The starting design was an antibody Fv modelled against a DsrE family protein. Every structure and binding outcome described here was predicted by computation, not measured.

Target sequence: MSGTADSDVDSLGIVLETADPERAWNAFRLGITALEDGKDVSVFLLGEGVEAEEITDHDEFDVRARMEAFDEAGGQLLACGTCLEIRNSEGSDVCPVSTMSDLLDVVTTSDRVLTIG

Starting design, numbered sequentially along each chain: VH: DVQLQESGPSLVKPSQTLSLTCSVTGDNVEYFAWSWIRKFPGNRLEYMGYVDEDGRAKYNPSLKSRISITRDTSKNQYYLDLNSVTTEDTATYYCANYNGSYWGQGTLVTVSA VL: DIVLTQSPATLSVTPGNSVSLSCRASQSVKKYLHWYQQKSHESPRLLIKYAKNLLSGIPSRFSGSGSGTDFTLSINSVETEDFGMYFCQQSYQMPYTFGGGTKLEIK

Here is the predicted structure of the unmutated complex.
């Protein structure tokens, strides 16, 4: 009946736990759409999700390009520091290294939180 | 009710190691990240570094060769060691949780011969 | 290092008037900008997280705005308990850094 979006949701947290190219790509597509709708959006890369920034040359799902667009649109992007270190990765300028305290803050201060695993 | 309290010497001689303890009650040190911050004379604040929930530390690069932040989860404490101090390390030292919502009262450490 | 420049260095105000404090970053910190108050002989007190999010227990006369490089802390109808130092702090990139502070004092 009511087709109008409910405007009581101002912030969205997305926990990305997969490096599957299509799923990671869609997470950032949703994030960009939400930012363009005027919402604050945080994406936290956790577990295998910290590998998503390495997806740079996929024909259909260029995750790195979407990550950079998300960053440029004002999105907040964070990565689990322990998860990166286990994988011998230092992260990147686009995705600052973060802690479980940062994740807890994202989860407890976002109006909605979803996971894409 | 989370509380943090710094303890350690108030006077340290140049070239020695400054060692401080933060005692935490109301939260378990093991499951959160914890910071050290200092305030110099003249109201300049410097973030020194943190230890995370896996015991891994990140440091201000300006201090990297002299600083160690560690924890002891059995005592619910975390620590600052700052080596080779000079008079320029004279400051009030604060422990705080990583997110900045809980701070200790601060302890003035003077480095003087 | 990301430099945070606070202005003015000192702001004199009569209680009841409103003020705005500026923090400018040398490069974008997105919304990873936080505001602290520190009164004499006290520890810093976190007022605002992520540019705009007022912490529980902080009076609603405090508000924050901005993103990227330009941030503002506003105090509507300053009260005598509000006098003291105000610092901005970024947590976007290590080393995390603080601004030089603005002293809010009675006119």
């Amino acid at each position: 009946m009511s087709g109008t979006a409910d405007s009581d949701v101002d912030s969205l947290g997305i926990v990305l736990e997969t490096a599957d190219p299509e799923r990671a790509w869609n997470a950032f597509r949703l994030g960009i759409t939400a930012l363009e709708d005027g919402k604050d959006v945080s994406v936290f890369l956790l577990g295998e999700g910290v590998e998503a920034e390495e997806i740079t040359d996929h024909d259909e799902f260029d995750v790195r390009a979407r990550m950079e667009a998300f960053d440029e649109a004002g999105g907040q992007l964070l990565a689990c520091g322990t998860c990166l270190e286990i994988r011998n990765s230092e992260g990147s300028d686009v995705c600052p290294v973060s802690t479980m305290s940062d994740l807890l803050d994202v989860v407890t201060t976002s109006d909605r939180v979803l996971t894409i695993g | 009710d989370v509380q943090l309290q710094e303890s350690g010497p108030s006077l340290v001689k140049p070239s020695q190691t400054l060692s401080l303890t933060c005692s935490v009650t109301g939260d378990n040190v093991e499951y959160f990240a914890w910071s050290w911050i200092r305030k110099f004379p003249g109201n300049r604040l410097e973030y020194m570094g943190y230890v995370d929930e896996d015991g891994r530390a990140k440091y201000n690069p300006s201090l990297k060769s002299r600083i160690s932040i560690t924890r002891d989860t059995s005592k619910n404490q975390y620590y600052l060691d700052l080596n080779s101090v000079t008079t320029e390390d004279t400051a009030t030292y604060y422990c705080a949780n990583y997110n900045g919502s809980y701070w200790g009262q601060g302890t003035l450490v003077t480095v003087s011969a | 290092d990301i430099v945070l420049t606070q202005s003015p260095a000192t702001l004199s105000v009569t209680p009841g008037n409103s003020v705005s404090l500026s923090c400018r970053a040398s490069q974008s910190v997105k919304k990873y900008l936080h505001w602290y108050q520190q009164k004499s002989h006290e520890s810093p007190r976190l007022l605002i997280k992520y540019a705009k999010n007022l912490l529980s227990g902080i009076p609603s006369r405090f508000s924050g705005s901005g993103s990227g490089t330009d941030f503002t802390l506003s105090i509507n109808s300053v009260e005598t308990e509000d006098f003291g130092m105000y610092f901005c702090q970024q947590s976007y990139q290590m080393p995390y850094t603080f601004g030089g502070g603005t002293k809010l004092e009675i006119k």

The heavy chain sat over target Thr99 through Asp102 and reached Thr82 and Glu85. The light chain rested on target Gln76, Leu78 and Pro96, with lysines pairing with Asp71 and Asp105.

## Mutant 1

Heavy-chain Tyr50Asn, Tyr98Ala and Asn99Arg were combined. Both tyrosines had touched target Thr99, Tyr98 also engaged target Ser101 and Asp102, and Asn99 grazed target Ser101, Asp102 and Asp105. Predicted affinity decreased sharply. No reliable pose emerged, possibly because two aromatic supports were gone.

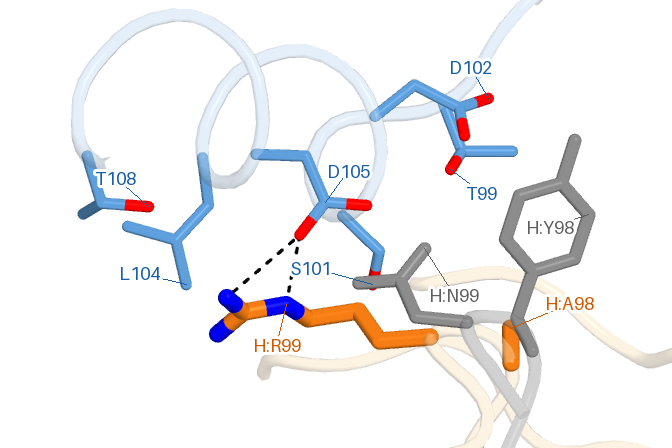
Heavy-chain Asn99Arg and Tyr98Ala near target Thr99, Asp102 and Asp105, with old side chains gray, new ones orange and target residues blue. Each close-up shows one of several predicted models, with close polar atoms joined by dashes; the text goes by what most predictions agree on, which may be fewer bonds.

## Mutant 2

Light-chain Tyr32Phe removed the hydroxyl from a ring lying against target Gln76 and Leu78. Predicted affinity increased, and this became the parent sequence. Phenylalanine kept both contacts, suggesting the hydroxyl was dispensable, although those contacts did not explain the gain.

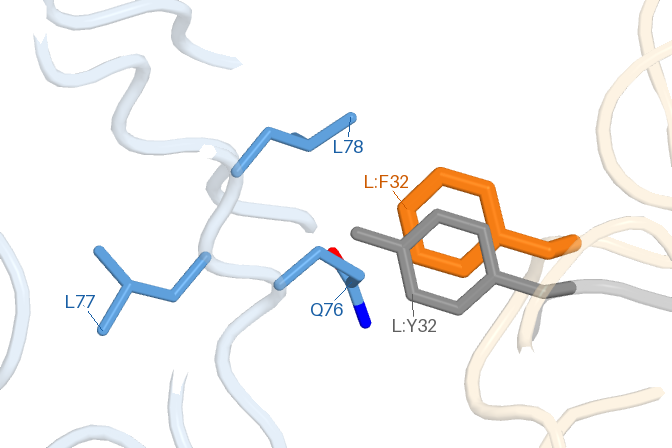
Light-chain Tyr32Phe beside target Gln76 and Leu78.

## Mutant 3

Heavy-chain Tyr50Phe and Tyr98Arg changed both rings on target Thr99, the latter also hydrogen-bonded to Asp102. The result was a large decrease in predicted affinity, with no dependable pose. Arginine may have been a poor replacement for a flat ring, despite the nearby acid.

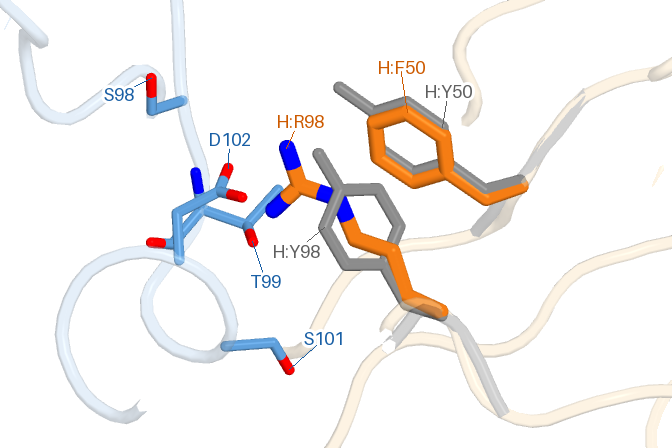
Heavy-chain Tyr98Arg and Tyr50Phe overlaid on the parent pose near target Thr99 and Asp102.

## Mutant 4

Heavy-chain Asp52Pro altered a residue grazing target Thr82 and Thr99, while light-chain Lys52Arg altered one salt-bridged to target Asp40. Predicted affinity decreased steeply, and the binder could not be placed confidently. Arginine preserved the charge, so loop distortion by proline seemed the likelier cause.

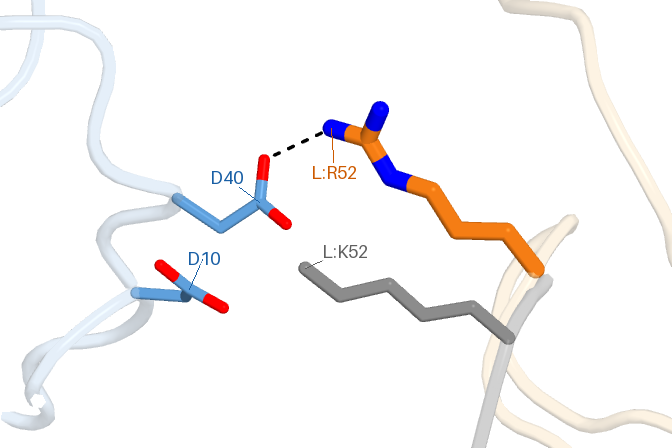
Light-chain Lys52Arg near target Asp10 and Asp40.

## Mutant 5

Heavy-chain Phe32Leu accompanied light-chain Lys31His. The phenylalanine had brushed target Ser101; the lysine had hydrogen-bonded to target Ser42 and touched Gln76. Predicted affinity decreased. Histidine bonded to target Asp40 and Gln76, but leucine made no lasting contact, and heavy-chain Ala33 and Glu53 lost their hydrogen bonds to target Ser101. Those losses may have outweighed the gains.

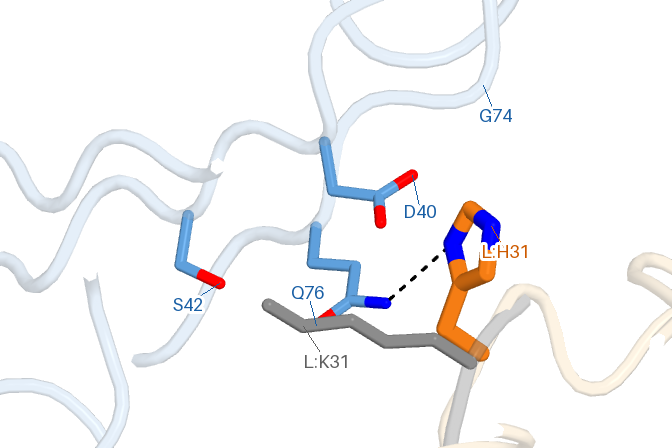
Light-chain Lys31His among target Asp40, Ser42 and Gln76.

## Mutant 6

Light-chain Phe32Arg replaced the ring against target Gln76 and Leu78. Predicted affinity was essentially unchanged, and the parent sequence was kept. Arginine retained both contacts and added a salt bridge to target Asp102, perhaps offset by light-chain Lys31 losing its packing against target Gln76.

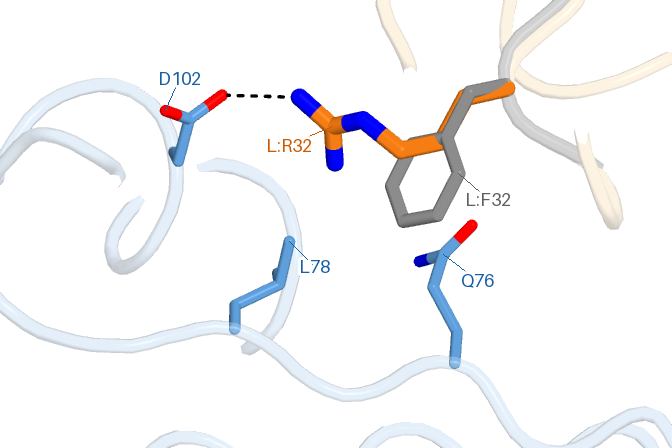
Light-chain Phe32Arg with target Gln76, Leu78 and Asp102.

## Mutant 7

The substitutions were heavy-chain Tyr50Trp, Glu53Pro and Arg56His. On the target, the tyrosine had touched Thr99, the glutamate had hydrogen-bonded to Met100 and Ser101, and the arginine had engaged Thr82 and Glu85. A large decrease in predicted affinity followed, leaving the pose uncertain. Proline could not supply glutamate's hydrogen bonds, one of several possible causes.

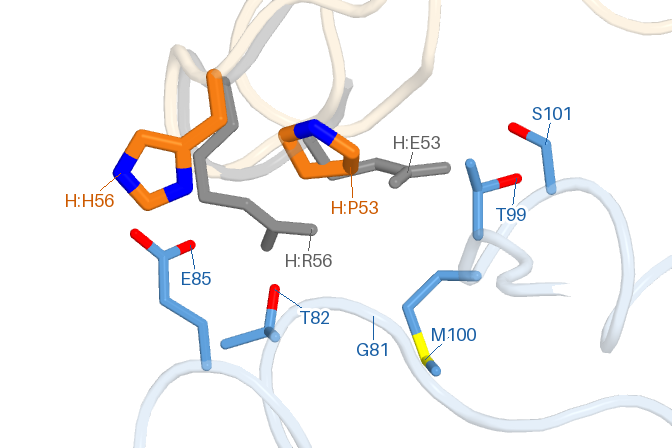
Heavy-chain Glu53Pro and Arg56His overlaid on the parent pose near target Glu85, Met100 and Ser101.

## Mutant 8

Heavy-chain Ala33Pro and Tyr98Trp changed an alanine whose backbone bonded to target Ser101 and the tyrosine spanning target Thr99, Ser101 and Asp102. Predicted affinity decreased greatly, and no trustworthy pose was found. Proline lacks a backbone NH, and the bulkier tryptophan lacks a hydroxyl; either could have disturbed this patch.

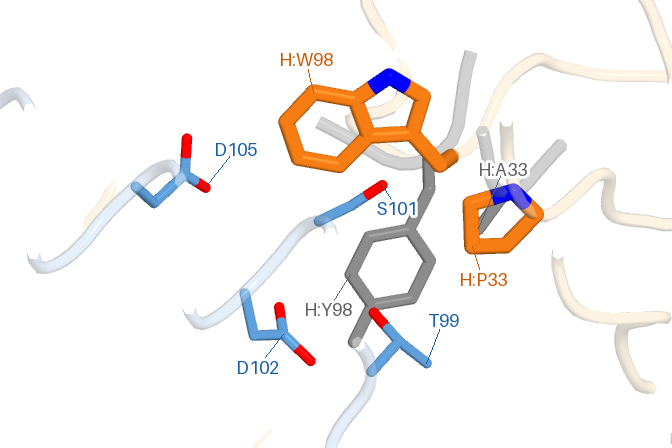
Heavy-chain Tyr98Trp and Ala33Pro near target Thr99, Ser101 and Asp102.

## Mutant 9

Heavy-chain Asn99Arg was paired with light-chain Phe32Arg. The asparagine had hydrogen-bonded to target Asp105, and the phenylalanine had lain against target Gln76 and Leu78. Predicted affinity increased, and both substitutions entered the parent sequence.

Heavy-chain Arg99 formed a salt bridge with target Asp105 and lay along Ser101 and Leu104. Light-chain Arg32 again paired with target Asp102, while heavy-chain Ala33 lost its backbone bond. Since Phe32Arg alone had been neutral, the gain probably came from Asn99Arg, alone or in cooperation with it. This also pointed to the tyrosine substitutions as the problem in mutant 1.

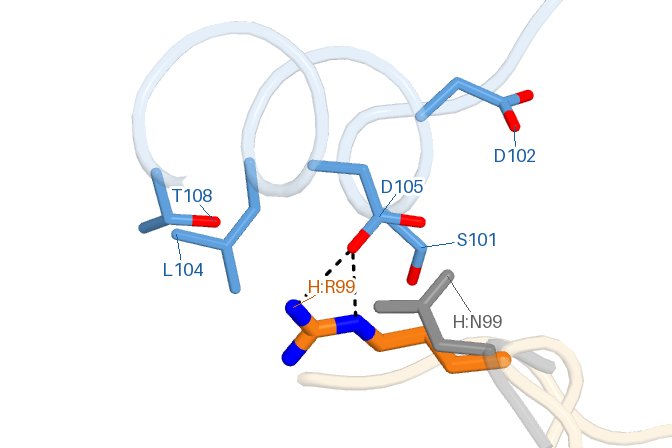
Heavy-chain Asn99Arg beside target Ser101, Leu104 and Asp105.

## Mutant 10

Heavy-chain Tyr50Asp, Asp52Asn and Glu53Phe altered a stretch that touched target Thr99, grazed Thr82 and bonded to Met100 and Ser101. Predicted affinity showed a steep decrease, without a credible pose. Losing both ring packing and glutamate's hydrogen bonds was a plausible reason.

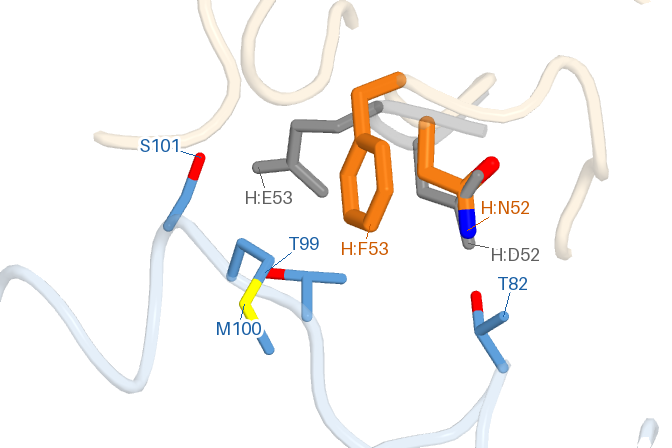
Heavy-chain Glu53Phe and Asp52Asn overlaid on the parent pose near target Thr82, Met100 and Ser101.

## Mutant 11

Heavy-chain Glu53Tyr and Asp54Gln came with light-chain Tyr50Asn. The original residues had hydrogen-bonded to target Met100 and Ser101, to Thr82, and to Asp105, respectively. Predicted affinity decreased sharply. The pose was unresolved, perhaps because separate polar anchors were disturbed at once.

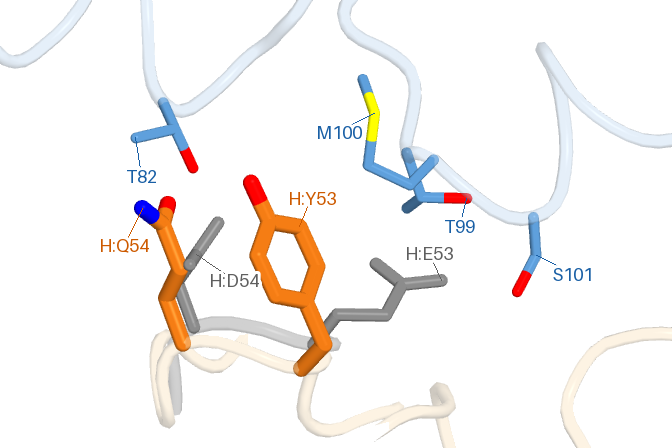
Heavy-chain Glu53Tyr and Asp54Gln overlaid on the parent pose near target Thr82, Met100 and Ser101.

## Mutant 12

This mutant carried heavy-chain Ala33Asn and Glu53Phe with light-chain Tyr50Arg. On the target, alanine had skimmed Ser101, glutamate had bonded to Met100 and Ser101, and tyrosine to Asp105. There was a large decrease in predicted affinity and no reliable placement. Phenylalanine cannot accept hydrogen bonds as glutamate does, though that effect was not isolated.

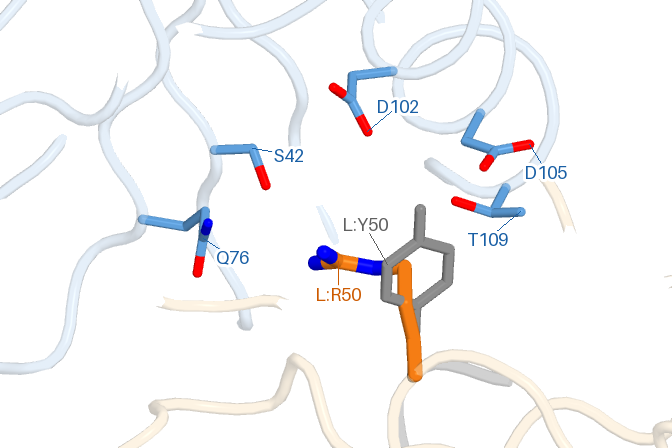
Light-chain Tyr50Arg overlaid on the parent pose near target Asp102 and Asp105.

## Mutant 13

Heavy-chain Phe32Asp and Arg56Val were combined with light-chain Gln93Lys. Only the arginine had made steady contacts, touching target Thr82 and salt-bridging Glu85. Predicted affinity increased, making this the parent sequence.

Heavy-chain Val56 rested against target Glu85, heavy-chain Lys58 took over the salt bridge, and heavy-chain Asp32 grazed target Ser101. Light-chain Lys93 bonded to the backbone of target Asp93 and touched Pro96. Light-chain Lys30 gained contact with target Gly75, while light-chain Lys52 lost its bridge to target Asp40. The broader grip on target loops may have helped, but no single substitution could be credited.

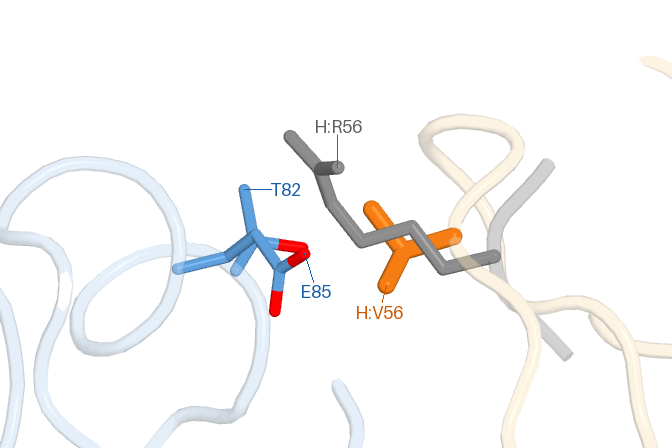
Heavy-chain Arg56Val beside target Thr82 and Glu85.

## Mutant 14

Heavy-chain Tyr98Arg alone replaced the ring that covered target Thr99 and Ser101 and bonded to Asp102. Predicted affinity decreased greatly, and no convincing pose remained. Positive charge apparently could not replace tyrosine's shape and hydroxyl, consistent with the earlier mutants at this position.

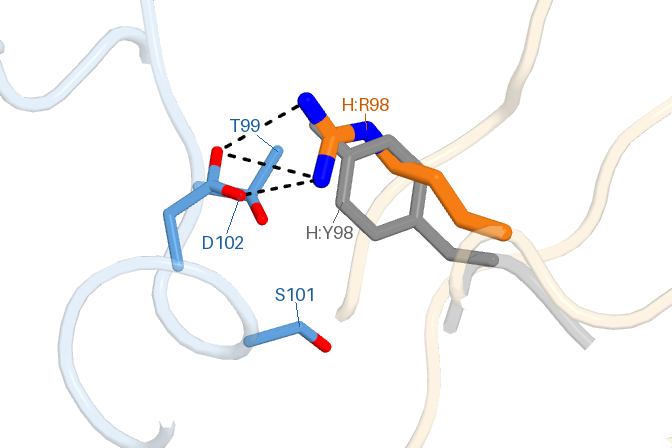
Heavy-chain Tyr98Arg near target Thr99, Ser101 and Asp102.

## Mutant 15

Heavy-chain Val56Ile enlarged the side chain touching target Glu85. Predicted affinity held about level, so valine stayed. Isoleucine also reached target Thr82, and light-chain Lys52 regained its bridge to target Asp40, suggesting that these extra contacts counted for little.

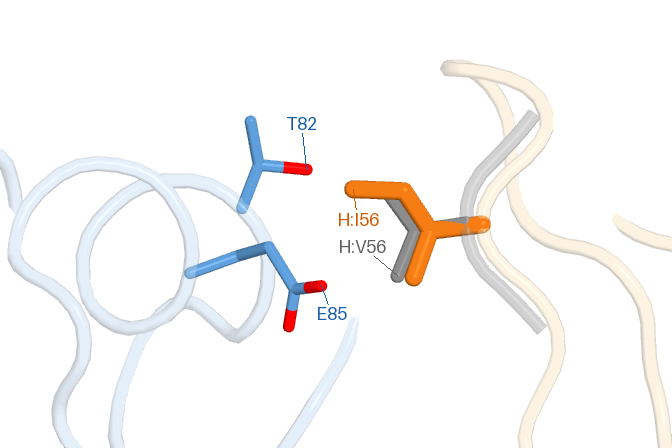
Heavy-chain Val56Ile beside target Thr82 and Glu85.

## Mutant 16

Heavy-chain Asp52Glu lengthened an acid that hydrogen-bonded to target Thr82 and touched Thr99. Predicted affinity decreased sharply. Glutamate kept the packing but lost the bond, and neighbouring heavy-chain Glu53 lost its bonds to target Met100 and Ser101. The extra methylene probably displaced a closely fitted loop.

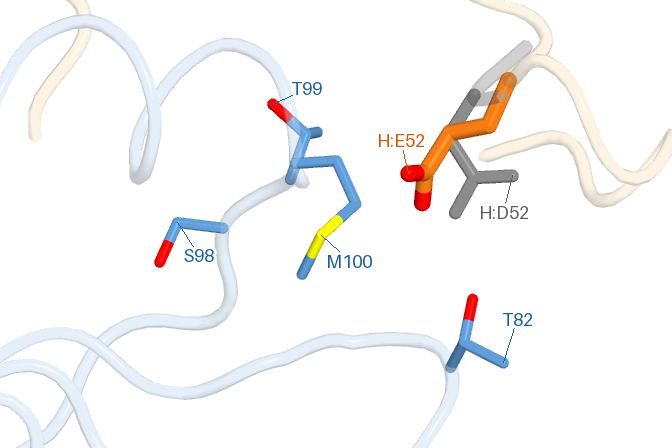
Heavy-chain Asp52Glu among target Thr82, Thr99 and Met100.

## Final design and target preferences

Mutant 13 was the best design, carrying heavy-chain Phe32Asp, Arg56Val and Asn99Arg with light-chain Tyr32Arg and Gln93Lys. Its predicted affinity had increased greatly over the start, and its interface was modelled with moderate confidence.

Final sequence: VH: DVQLQESGPSLVKPSQTLSLTCSVTGDNVEYDAWSWIRKFPGNRLEYMGYVDEDGVAKYNPSLKSRISITRDTSKNQYYLDLNSVTTEDTATYYCANYRGSYWGQGTLVTVSA VL: DIVLTQSPATLSVTPGNSVSLSCRASQSVKKRLHWYQQKSHESPRLLIKYAKNLLSGIPSRFSGSGSGTDFTLSINSVETEDFGMYFCQQSYKMPYTFGGGTKLEIK

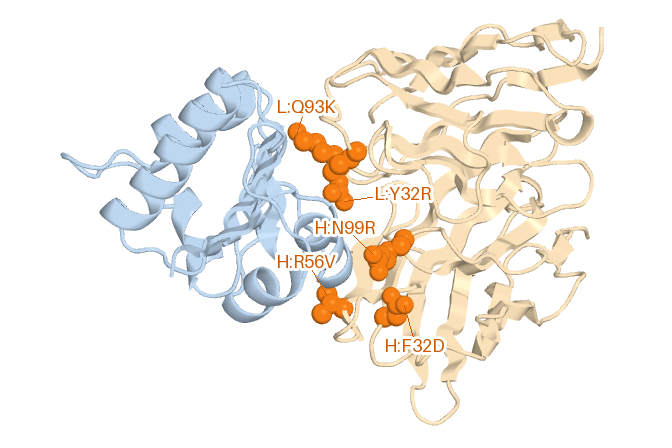
The final complex, with target pale blue, binder pale orange and side chains differing from the start as orange spheres.

The predictions favored an aromatic and polar core over target Thr82 and Thr99 through Asp102. Single substitutions supported tyrosine at heavy-chain 98 and the short aspartate at heavy-chain 52. Combined substitutions suggested, less directly, keeping heavy-chain Tyr50, Glu53 and Asp54 and light-chain Tyr50.

Around that core, they favored long, positive side chains: heavy-chain Arg99 by target Asp105 and, with less certain benefit, light-chain Arg32 by target Asp102 and light-chain Lys93 by the backbone of target Asp93. Valine or isoleucine sufficed at heavy-chain 56. The changes to avoid, by these predictions, were trading core tyrosines for charges, lengthening heavy-chain Asp52 and probably putting proline into the heavy-chain contact loops.